User: The target is a TetR/AcrR family transcriptional regulator from Actinomycetes.

Target sequence: MTSTDTTATASTSKPAKRGRPGYDRDSLVRVCVEVFNRRGYEATSMGALAEELGISKSAIYHHVKSKEEILDAALSHSLAELEEVVASAAAQDLRAIEELEAIITESVNVLTRSLPYVTLLLRLRGNSELETAALRRRREITLRIAQLIDQAQQDGDIRSDIDARTASRLAMGMVNSIVDWFRPERAEGAAPLAQTVSGLLLGGLRKG

Starting nanobody, numbered sequentially rather than by an antibody scheme: EVQLVESGGGLVQAGGSLRLSCVASGITLGNNVVAWYRQPPGNERDWVATIWRDVIFYADSVKGRFTVSRDNAKNTLYLQMNSLEPEDTATYYCWDKDHGIWGQGTLVTVSS

This is the structural model for those sequences.
């Protein structure tokens, strides 16, 4: 997350100031999402956000109109990244198993890169139309993966003795579990994870 | 019988716009991976854009000028082409990746 006021380096702003951190909208949303993940989205008021961030409620309201707008921005961020992984892989002329491997690998990269946003997405309960729409978008990703597994079975690349929809749910379950234990602040924990996950999943799925 | 039929091509001046249609029959485009390709005269087929559900990925050469949309009630994929340039001259094809089916193409000619 870029946190510095990039335009301020060109200005002669006075020292001193009244000293609060300069959030832009993206950095504000990120820190709010982190609060939501710690305290629960439903349980976190705008006042609690202001207290956690060390700024006034009016400072938050300069960037967003409501708690729901913060949720919408966060869900849109993570879903857009994951959906782009799927669409980008689909745009390549790959065999189904290669497309699947690309999606698995890049989904792990998205999860580790955008951990707070993906964590929030995976913890949704469907308590609003916004959340229900996000859950529908998540389900479509799982269905695409099932389609690829089914095609790879027909291609002879994936074992035919397992149900493609079940395999897709299990694969996504393995990938999604990363949010429960991965700590990005431990740099040595990130680098080969995508390879490990892909190797485990494809090692179990490949025919042969 | 499964078919994709493109239409809407024609002659247009540079800077102009066209909207292409790809109508499917015998299959439902729904949530399929569907793409637009184009083949300039004397050249190989180039990728233009891919759509999966509501997510669209564009080639850099058309980003900002072309827009893909889908009307599921009409089982139709659209390509809105704006700010056309002579380099956009090509036969445009739609392709259903999930069924491996190409349309026959529609010719777009952009004159200077």
């Amino acid at each position: 997350m870029t946190s510095t006021d990039t335009t301020a380096t060109a200005s002669t702003s006075k020292p001193a100031k009244r000293g609060r951190p300069g959030y832009d909208r993206d950095s504000l949303v990120r820190v709010c999402v982190e609060v939501f993940n710690r305290r629960g989205y439903e349980a976190t008021s705008m006042g609690a956000l202001a207290e956690e961030l060390g700024i006034s409620k009016s400072a938050i309201y300069h960037h967003v109109k409501s708690k729901e707008e913060i949720l919408d921005a966060a869900l849109s961020h993570s879903l857009a990244e994951l959906e782009e992984v799927v669409a980008s892989a689909a745009a390549q002329d790959l065999r189904a198993i290669e497309e699947l491997e690309a999606i698995i690998t890049e989904s792990v990269n998205v999860l580790t890169r955008s951990l707070p946003y993906v964590t929030l997405l995976l913890r949704l309960r469907g308590n609003s139309e916004l959340e229900t729409a996000a859950l529908r978008r998540r389900r479509e990703i799982t269905l695409r993966i099932a389609q690829l597994i089914d095609q790879a079975q027909q291609d002879g690349d994936i074992r035919s003795d397992i149900d493609a929809r079940t395999a897709s749910r299990l694969a996504m379950g393995m990938v999604n579990s990363i949010v429960d234990w991965f700590r990005p602040e431990r740099a040595e924990g990130a680098a080969p994870l995508a390879q490990t996950v892909s190797g485990l999943l494809l090692g179990g799925l490949r025919k042969g | 019988e499964v078919q994709l039929v493109e239409s809407g091509g024609g002659l247009v001046q540079a800077g102009g716009s066209l909207r292409l249609s790809c109508v499917a029959s015998g299959i439902t485009l729904g949530n399929n991976v569907v793409a637009w390709y184009r083949q300039p005269p004397g050249n190989e087929r180039d990728w233009v854009a891919t759509i999966w559900r509501d997510v669209i990925f564009y080639a850099d050469s058309v980003k900002g000028r072309f827009t893909v949309s889908r009307d599921n009630a009409k089982n139709t994929l659209y390509l809105q082409m704006n700010s056309l340039e002579p380099e956009d001259t090509a036969t445009y094809y739609c392709w259903d990746k999930d069924h491996g089916i190409w349309g026959q193409g529609t010719l777009v000619t952009v004159s200077s």

Model: All structures and binding effects here are computed predictions, not measurements.

User: Does giving the binder lysine in place of Asn31 and glutamine in place of Trp52 weaken predicted binding?

Model: Asn31 grazes target Glu140, while Trp52 lies against target Glu83, Val86, Glu140, Ile141 and Arg144. Yes, predicted binding falls sharply. No reliable pose emerges, possibly because glutamine cannot cover that helical surface as a ring does.

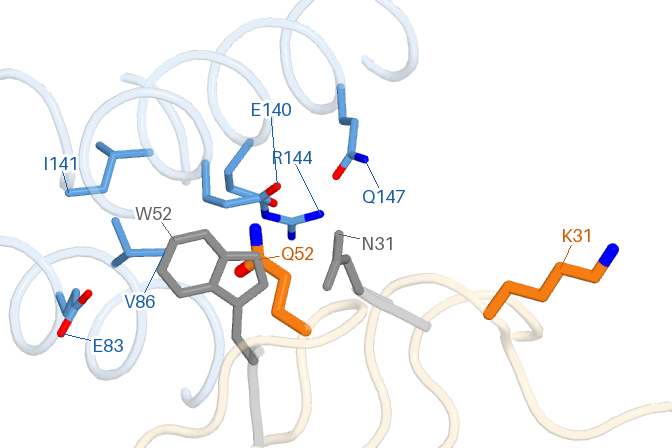
Glutamine in place of Trp52 and lysine in place of Asn31 near target Glu140, with old side chains gray, new ones orange and target residues blue. Dashes in these pictures mark polar contacts in a single prediction; some don't hold up in repeat predictions, and the text doesn't count them.

User: Is a candidate with glycine in place of Asn31, glycine in place of Lys97 and asparagine in place of Asp98 worth synthesizing, judging by its predicted binding?

Model: In CDR3, Lys97 hydrogen-bonds to the target backbone at Ala90 and Gln92 and forms a salt bridge with target Glu99; Asp98 pairs with target Arg144. No, predicted binding is far worse. The binder's placement becomes uncertain, plausibly from losing both charge pairs.

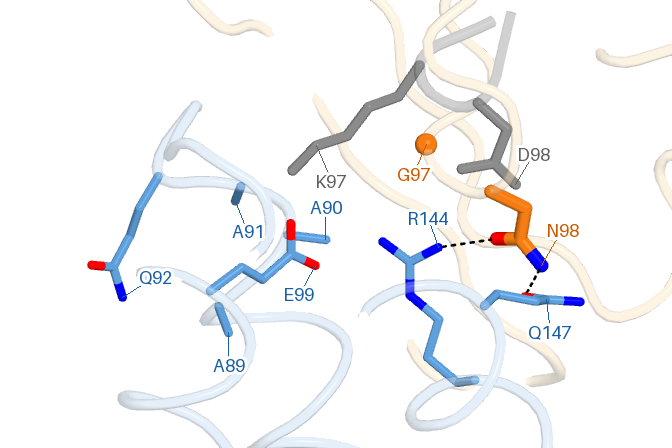
Glycine in place of Lys97 and asparagine in place of Asp98, near target Glu99 and Arg144.

User: Explain what arginine in place of Asn31 and threonine in place of both Arg53 and Lys97 do.

Model: Asn31 brushes target Glu140, Arg53 pairs with it, and Lys97 pairs with target Glu99. The substitutions greatly impair modelled binding. No dependable pose remains, perhaps because threonine sustains neither salt bridge.

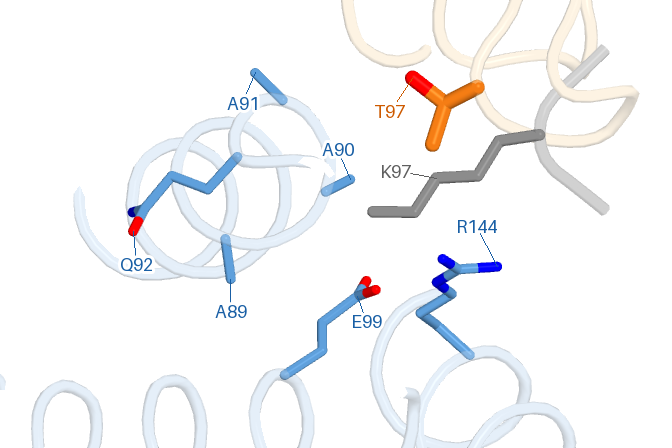
Threonine in place of Lys97, near target Ala90, Gln92 and Glu99.

User: Are lysine in place of Asn31, serine in place of Asp98 and arginine in place of Gly100 likely to be harmful?

Model: Asn31 skims target Glu140, Asp98 pairs with target Arg144, and Gly100 has no stable contact. No, the predicted benefit is large, and this candidate becomes the incumbent. Lys31 forms a salt bridge with target Glu140, and Ser98 hydrogen-bonds to target Gln147 and, through its backbone, Gln151. Arg100 rests on target Gln151 and pairs with Asp155. Matching two target acids probably helps, though no substitution is isolated.

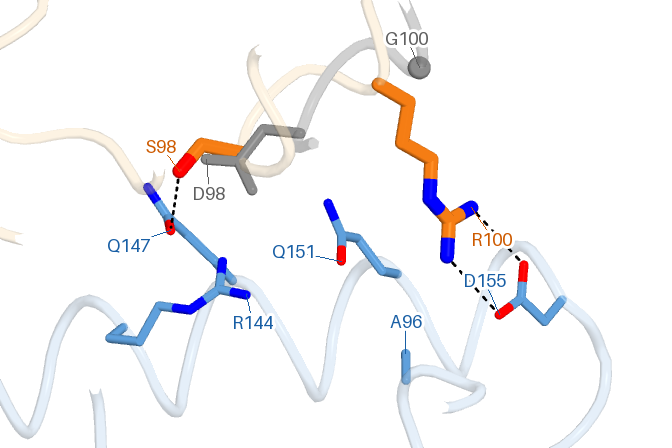
Serine in place of Asp98 and arginine in place of Gly100, near target Gln147, Gln151 and Asp155.

User: Are asparagine in place of Thr50, glutamate in place of Val55, leucine in place of Phe57 and proline in place of Ser98 tolerated?

Model: The first three cover target Glu83, Ala87, Ser88, Ala90 and Ala91; Ser98 bonds to target Gln147 and Gln151. No, much predicted affinity is lost. The binder shifts: Asn50 meets target Gln147, Glu55 target Arg139 and Arg165, and Leu57 target Leu143, while Pro98 makes little contact. Glutamate may suit the original acidic patch poorly.

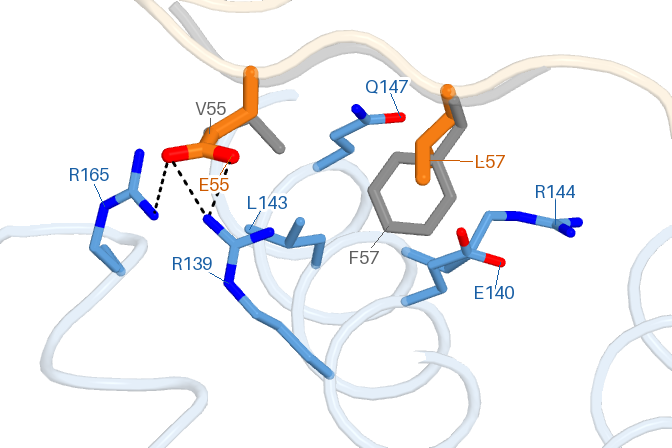
Leucine in place of Phe57 and glutamate in place of Val55 near target Arg139, Leu143 and Arg165, with the old binder overlaid on the new pose.

User: With glutamate in place of both Gly30 and Asp54, leucine in place of Arg53 and valine in place of Phe57, is the binder expected to attach better?

Model: Gly30 and Asp54 lack stable contacts; Arg53 touches target Glu140, and Phe57 target Ala87, Ser88 and Ala91. Yes, it is predicted to attach better and becomes the incumbent. Leu53 retains target Glu140, against which Lys31 now also packs. Val57 keeps only target Ala87, and neither glutamate engages steadily. These contacts do not clearly explain the gain.

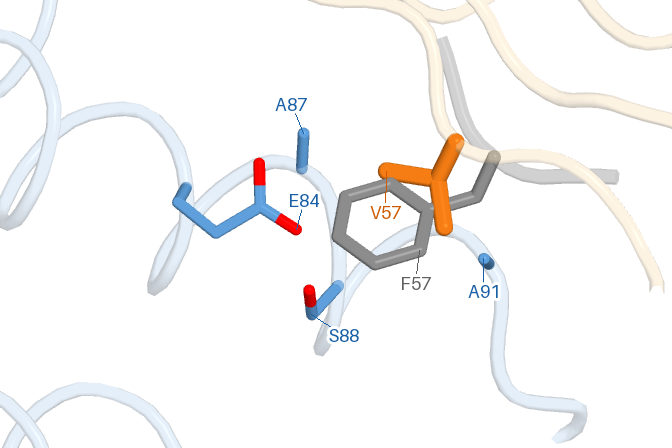
Valine in place of Phe57, near target Ala87, Ser88 and Ala91.

User: Do alanine in place of Lys31, methionine in place of Thr50, lysine in place of Val55 and tyrosine in place of Val57 weaken predicted binding?

Model: Lys31 pairs with target Glu140; the others cover target Glu83, Glu84, Ala87 and Ala91. Yes, computed binding weakens. Met50 spreads across three target alanines, and Lys55 and Tyr57 bond to target Glu84, but Ala31 loses the salt bridge, which may outweigh those additions.

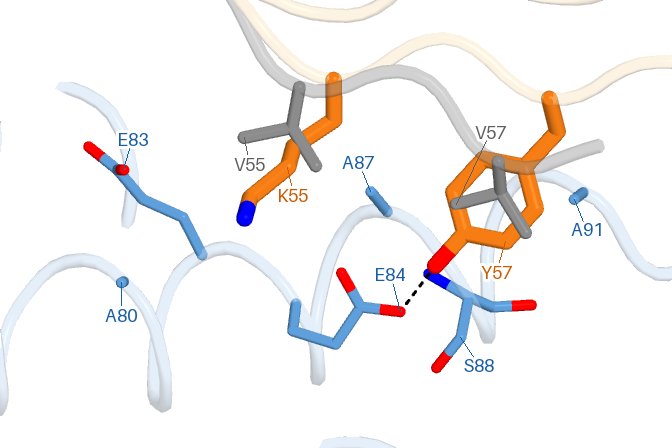
Tyrosine in place of Val57 and lysine in place of Val55, near target Glu84 and Ser88.

User: Is a candidate with aspartate in place of Thr50 and isoleucine in place of Leu53 worth synthesizing?

Model: Thr50 touches target Ala91, and Leu53 target Glu140. No, it is expected to bind worse. Asp50 hydrogen-bonds to the backbone of target Ala91, and Ile53 adds target Glu83. Stripping water from a charge beside alanines may cost more than the bond repays.

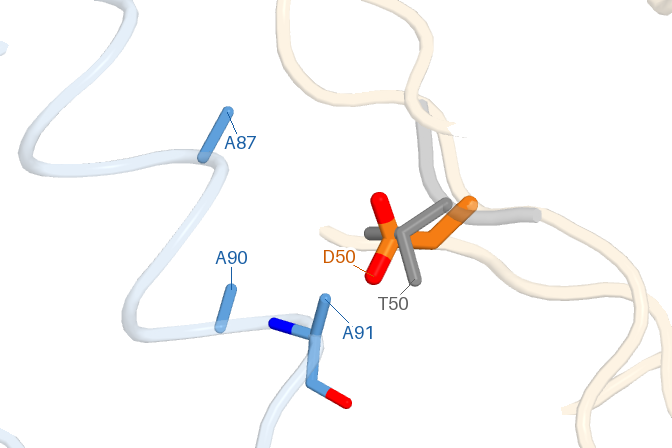
Aspartate in place of Thr50, near target Ala87, Ala90 and Ala91.

User: Explain what arginine in place of Lys31, isoleucine in place of Val55 and tyrosine in place of Arg100 do.

Model: Lys31 and Arg100 pair with target Glu140 and Asp155; Val55 touches target Glu83, Glu84 and Ala87. Predicted binding is greatly impaired. Arg31 preserves its bridge, Ile55 loses target Glu84, and Tyr100 keeps only target Gln151. Losing the positive charge at binder position 100 is a plausible cause.

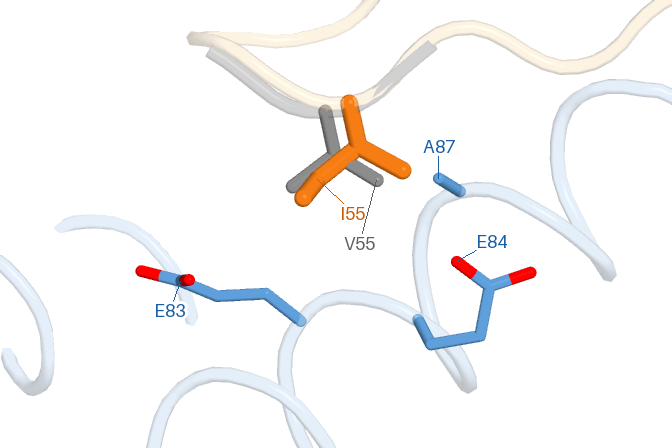
Isoleucine in place of Val55, near target Glu83, Glu84 and Ala87.

User: Are tyrosine in place of both Leu53 and Arg100, aspartate in place of Val55 and threonine in place of Val57 likely to be harmful?

Model: Leu53 touches target Glu140, Arg100 pairs with target Asp155, and the valines cover target Glu83, Glu84 and Ala87. Yes, the predicted harm is large. No trustworthy pose results; Asp55 may repel the target glutamates while Tyr100 forfeits a salt bridge.

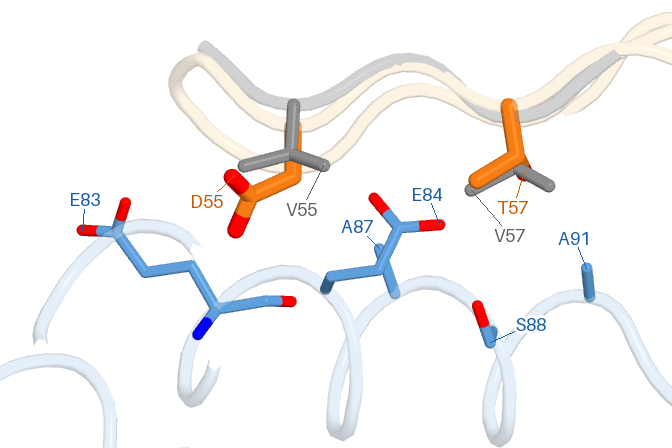
Aspartate in place of Val55 and threonine in place of Val57, overlaid on the incumbent's pose near target Glu83, Glu84 and Ala87.

User: Are methionine in place of Val33 and histidine in place of Arg100 tolerated?

Model: Val33 sits against target Ala90 and Arg144, and Arg100 against target Gln151 and Asp155. No, modelled affinity drops steeply. Met33 meets target Val86, Ala87 and Ala90, His100 disengages, and Lys31 loses target Glu140. Two broken salt bridges probably contribute.

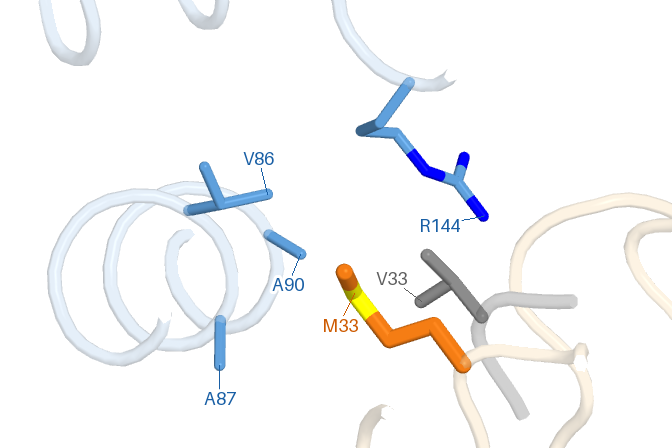
Methionine in place of Val33, near target Val86, Ala90 and Arg144.

User: With leucine in place of Lys31, isoleucine in place of both Val57 and Arg100, and threonine in place of Lys97, is the binder expected to attach better?

Model: Val57 touches target Ala87; the basic residues pair with target Glu140, Asp155 and Glu99. No, predicted attachment is far poorer. The pose is unresolved, plausibly because all three charges disappear.

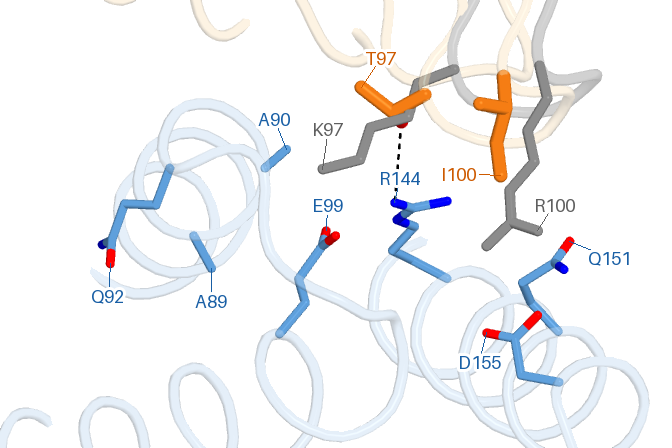
Threonine in place of Lys97 and isoleucine in place of Arg100, near target Glu99 and Asp155.

User: Do tyrosine in place of both Val33 and Arg100, isoleucine in place of Val55 and arginine in place of Ser98 weaken modelled binding?

Model: Val33 meets target Ala90 and Arg144, Arg100 target Asp155, and Val55 the target's Glu83 patch; Ser98 now only grazes target Arg144 and Gln147. Yes, predicted binding weakens greatly. Without a credible pose, crowding by Tyr33, repulsion between Arg98 and target Arg144, and the lost bridge remain guesses.

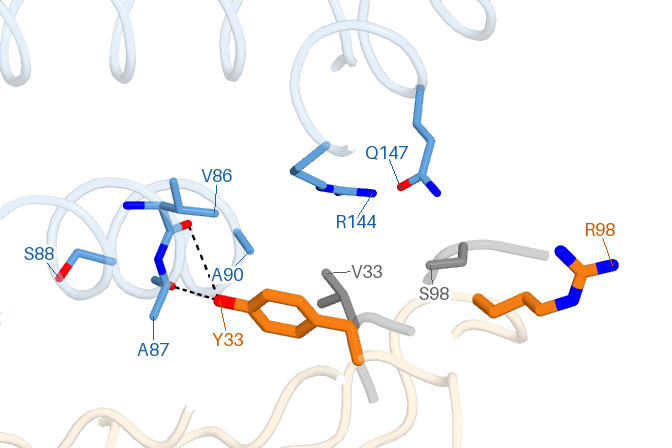
Tyrosine in place of Val33 and arginine in place of Ser98, near target Ala90, Arg144 and Gln147.

User: Is a candidate with tyrosine in place of Val33, serine in place of Thr50, lysine in place of Val55 and valine in place of Arg100 worth synthesizing?

Model: The first three line the target helix from Glu83 to Ala91; Arg100 pairs with target Asp155. No, expected binding is far worse. Placement is unreliable, perhaps again reflecting a bulky Tyr33 and a missing salt bridge.

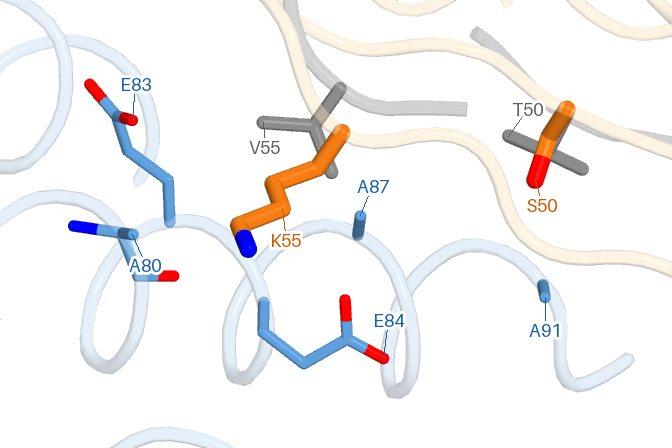
Lysine in place of Val55 and serine in place of Thr50, near target Glu84 and Ala91.

User: Explain what lysine in place of both Val57 and Arg100 does.

Model: Val57 touches target Ala87, and Arg100 target Gln151 and Asp155. Predicted binding is about unchanged, so the incumbent stays. Lys100 loses the bridge despite keeping its charge, while Lys57 pairs with target Glu84 and adds packing on Ser88 and Ala91. Gain and loss may cancel.

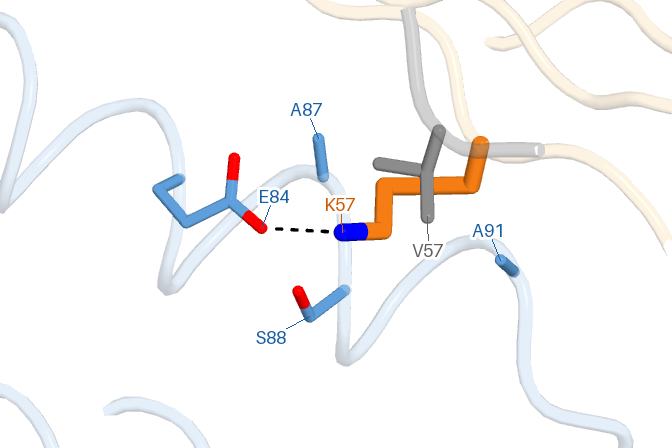
Lysine in place of Val57, near target Glu84, Ala87 and Ser88.

User: Are phenylalanine in place of Trp52 and alanine in place of Val55 likely to be harmful?

Model: Trp52 spans target Glu83, Val86, Glu140, Ile141 and Arg144; Val55 touches target Glu83, Glu84 and Ala87. No, they are predicted to help, giving a new incumbent. Phe52 keeps all five partners and adds target Ala87, which Ala55 releases. Leu53 gains target Glu83 and Arg137, although some contacts around target Ala90 to Gln92 disappear. Smaller side chains may let CDR2 settle more snugly.

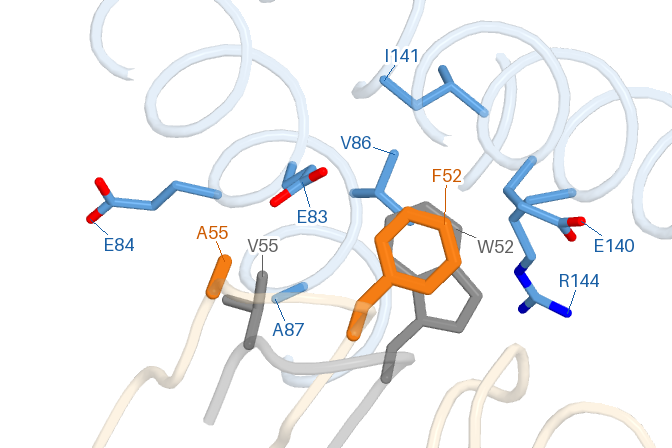
Phenylalanine in place of Trp52 and alanine in place of Val55, near target Glu83, Val86, Ala87 and Ile141.

User: Are histidine in place of Lys31, glutamate in place of Val33, tyrosine in place of Leu53 and serine in place of Val57 tolerated?

Model: Lys31 pairs with target Glu140, Val33 touches target Arg144, Leu53 target Glu83, Arg137 and Glu140, and Val57 target Ala87. No, computed affinity falls sharply. No convincing pose forms, possibly because a salt bridge is lost and Glu33 buries a charge.

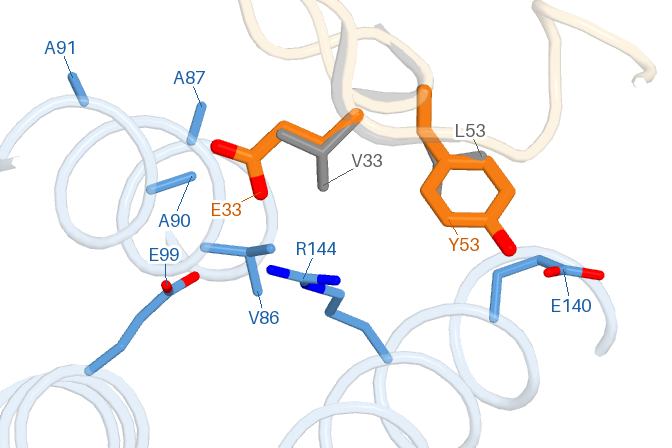
Tyrosine in place of Leu53 and glutamate in place of Val33, overlaid on the incumbent's pose near target Ala90, Glu140 and Arg144.

User: Which design is best overall, and what does this target want?

Model: The incumbent carries Glu30, Lys31, Phe52, Leu53, Glu54, Ala55, Val57, Ser98 and Arg100. It has a confidently modelled interface and is predicted to bind far better than the starting nanobody.

Its sequence: EVQLVESGGGLVQAGGSLRLSCVASGITLEKNVVAWYRQPPGNERDWVATIFLEAIVYADSVKGRFTVSRDNAKNTLYLQMNSLEPEDTATYYCWDKSHRIWGQGTLVTVSS

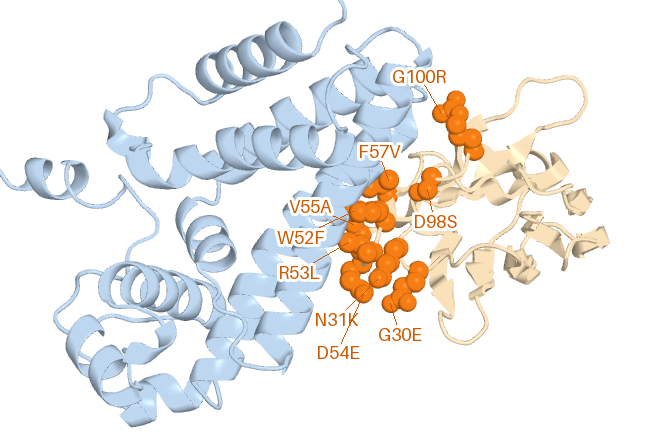
The final complex, with the target pale blue, the binder pale orange and substituted side chains as orange spheres.

The predictions favor an aromatic ring at binder position 52, spanning the target helices at Val86 and Ile141. Around it they favor modest, uncharged side chains: Val33, Thr50, Leu53, Ala55 and Val57, with framework Trp47 against target Ala91.

They also favor positive charges facing target acids: Lys31 at Glu140, and Lys97 at Glu99 and the backbone of Ala90. Arg100 looks worth keeping, since every candidate without arginine or lysine there fares far worse than an incumbent with it. However, it never changes alone, and its bridge to target Asp155 is not among the final design's main contacts.

The predictions disfavor removing those charges, adding bulk at binder position 33, and placing acids at binder positions 33, 50 or 55, though all of this rests on combined substitutions. Extra contacts alone do not ensure better predicted binding.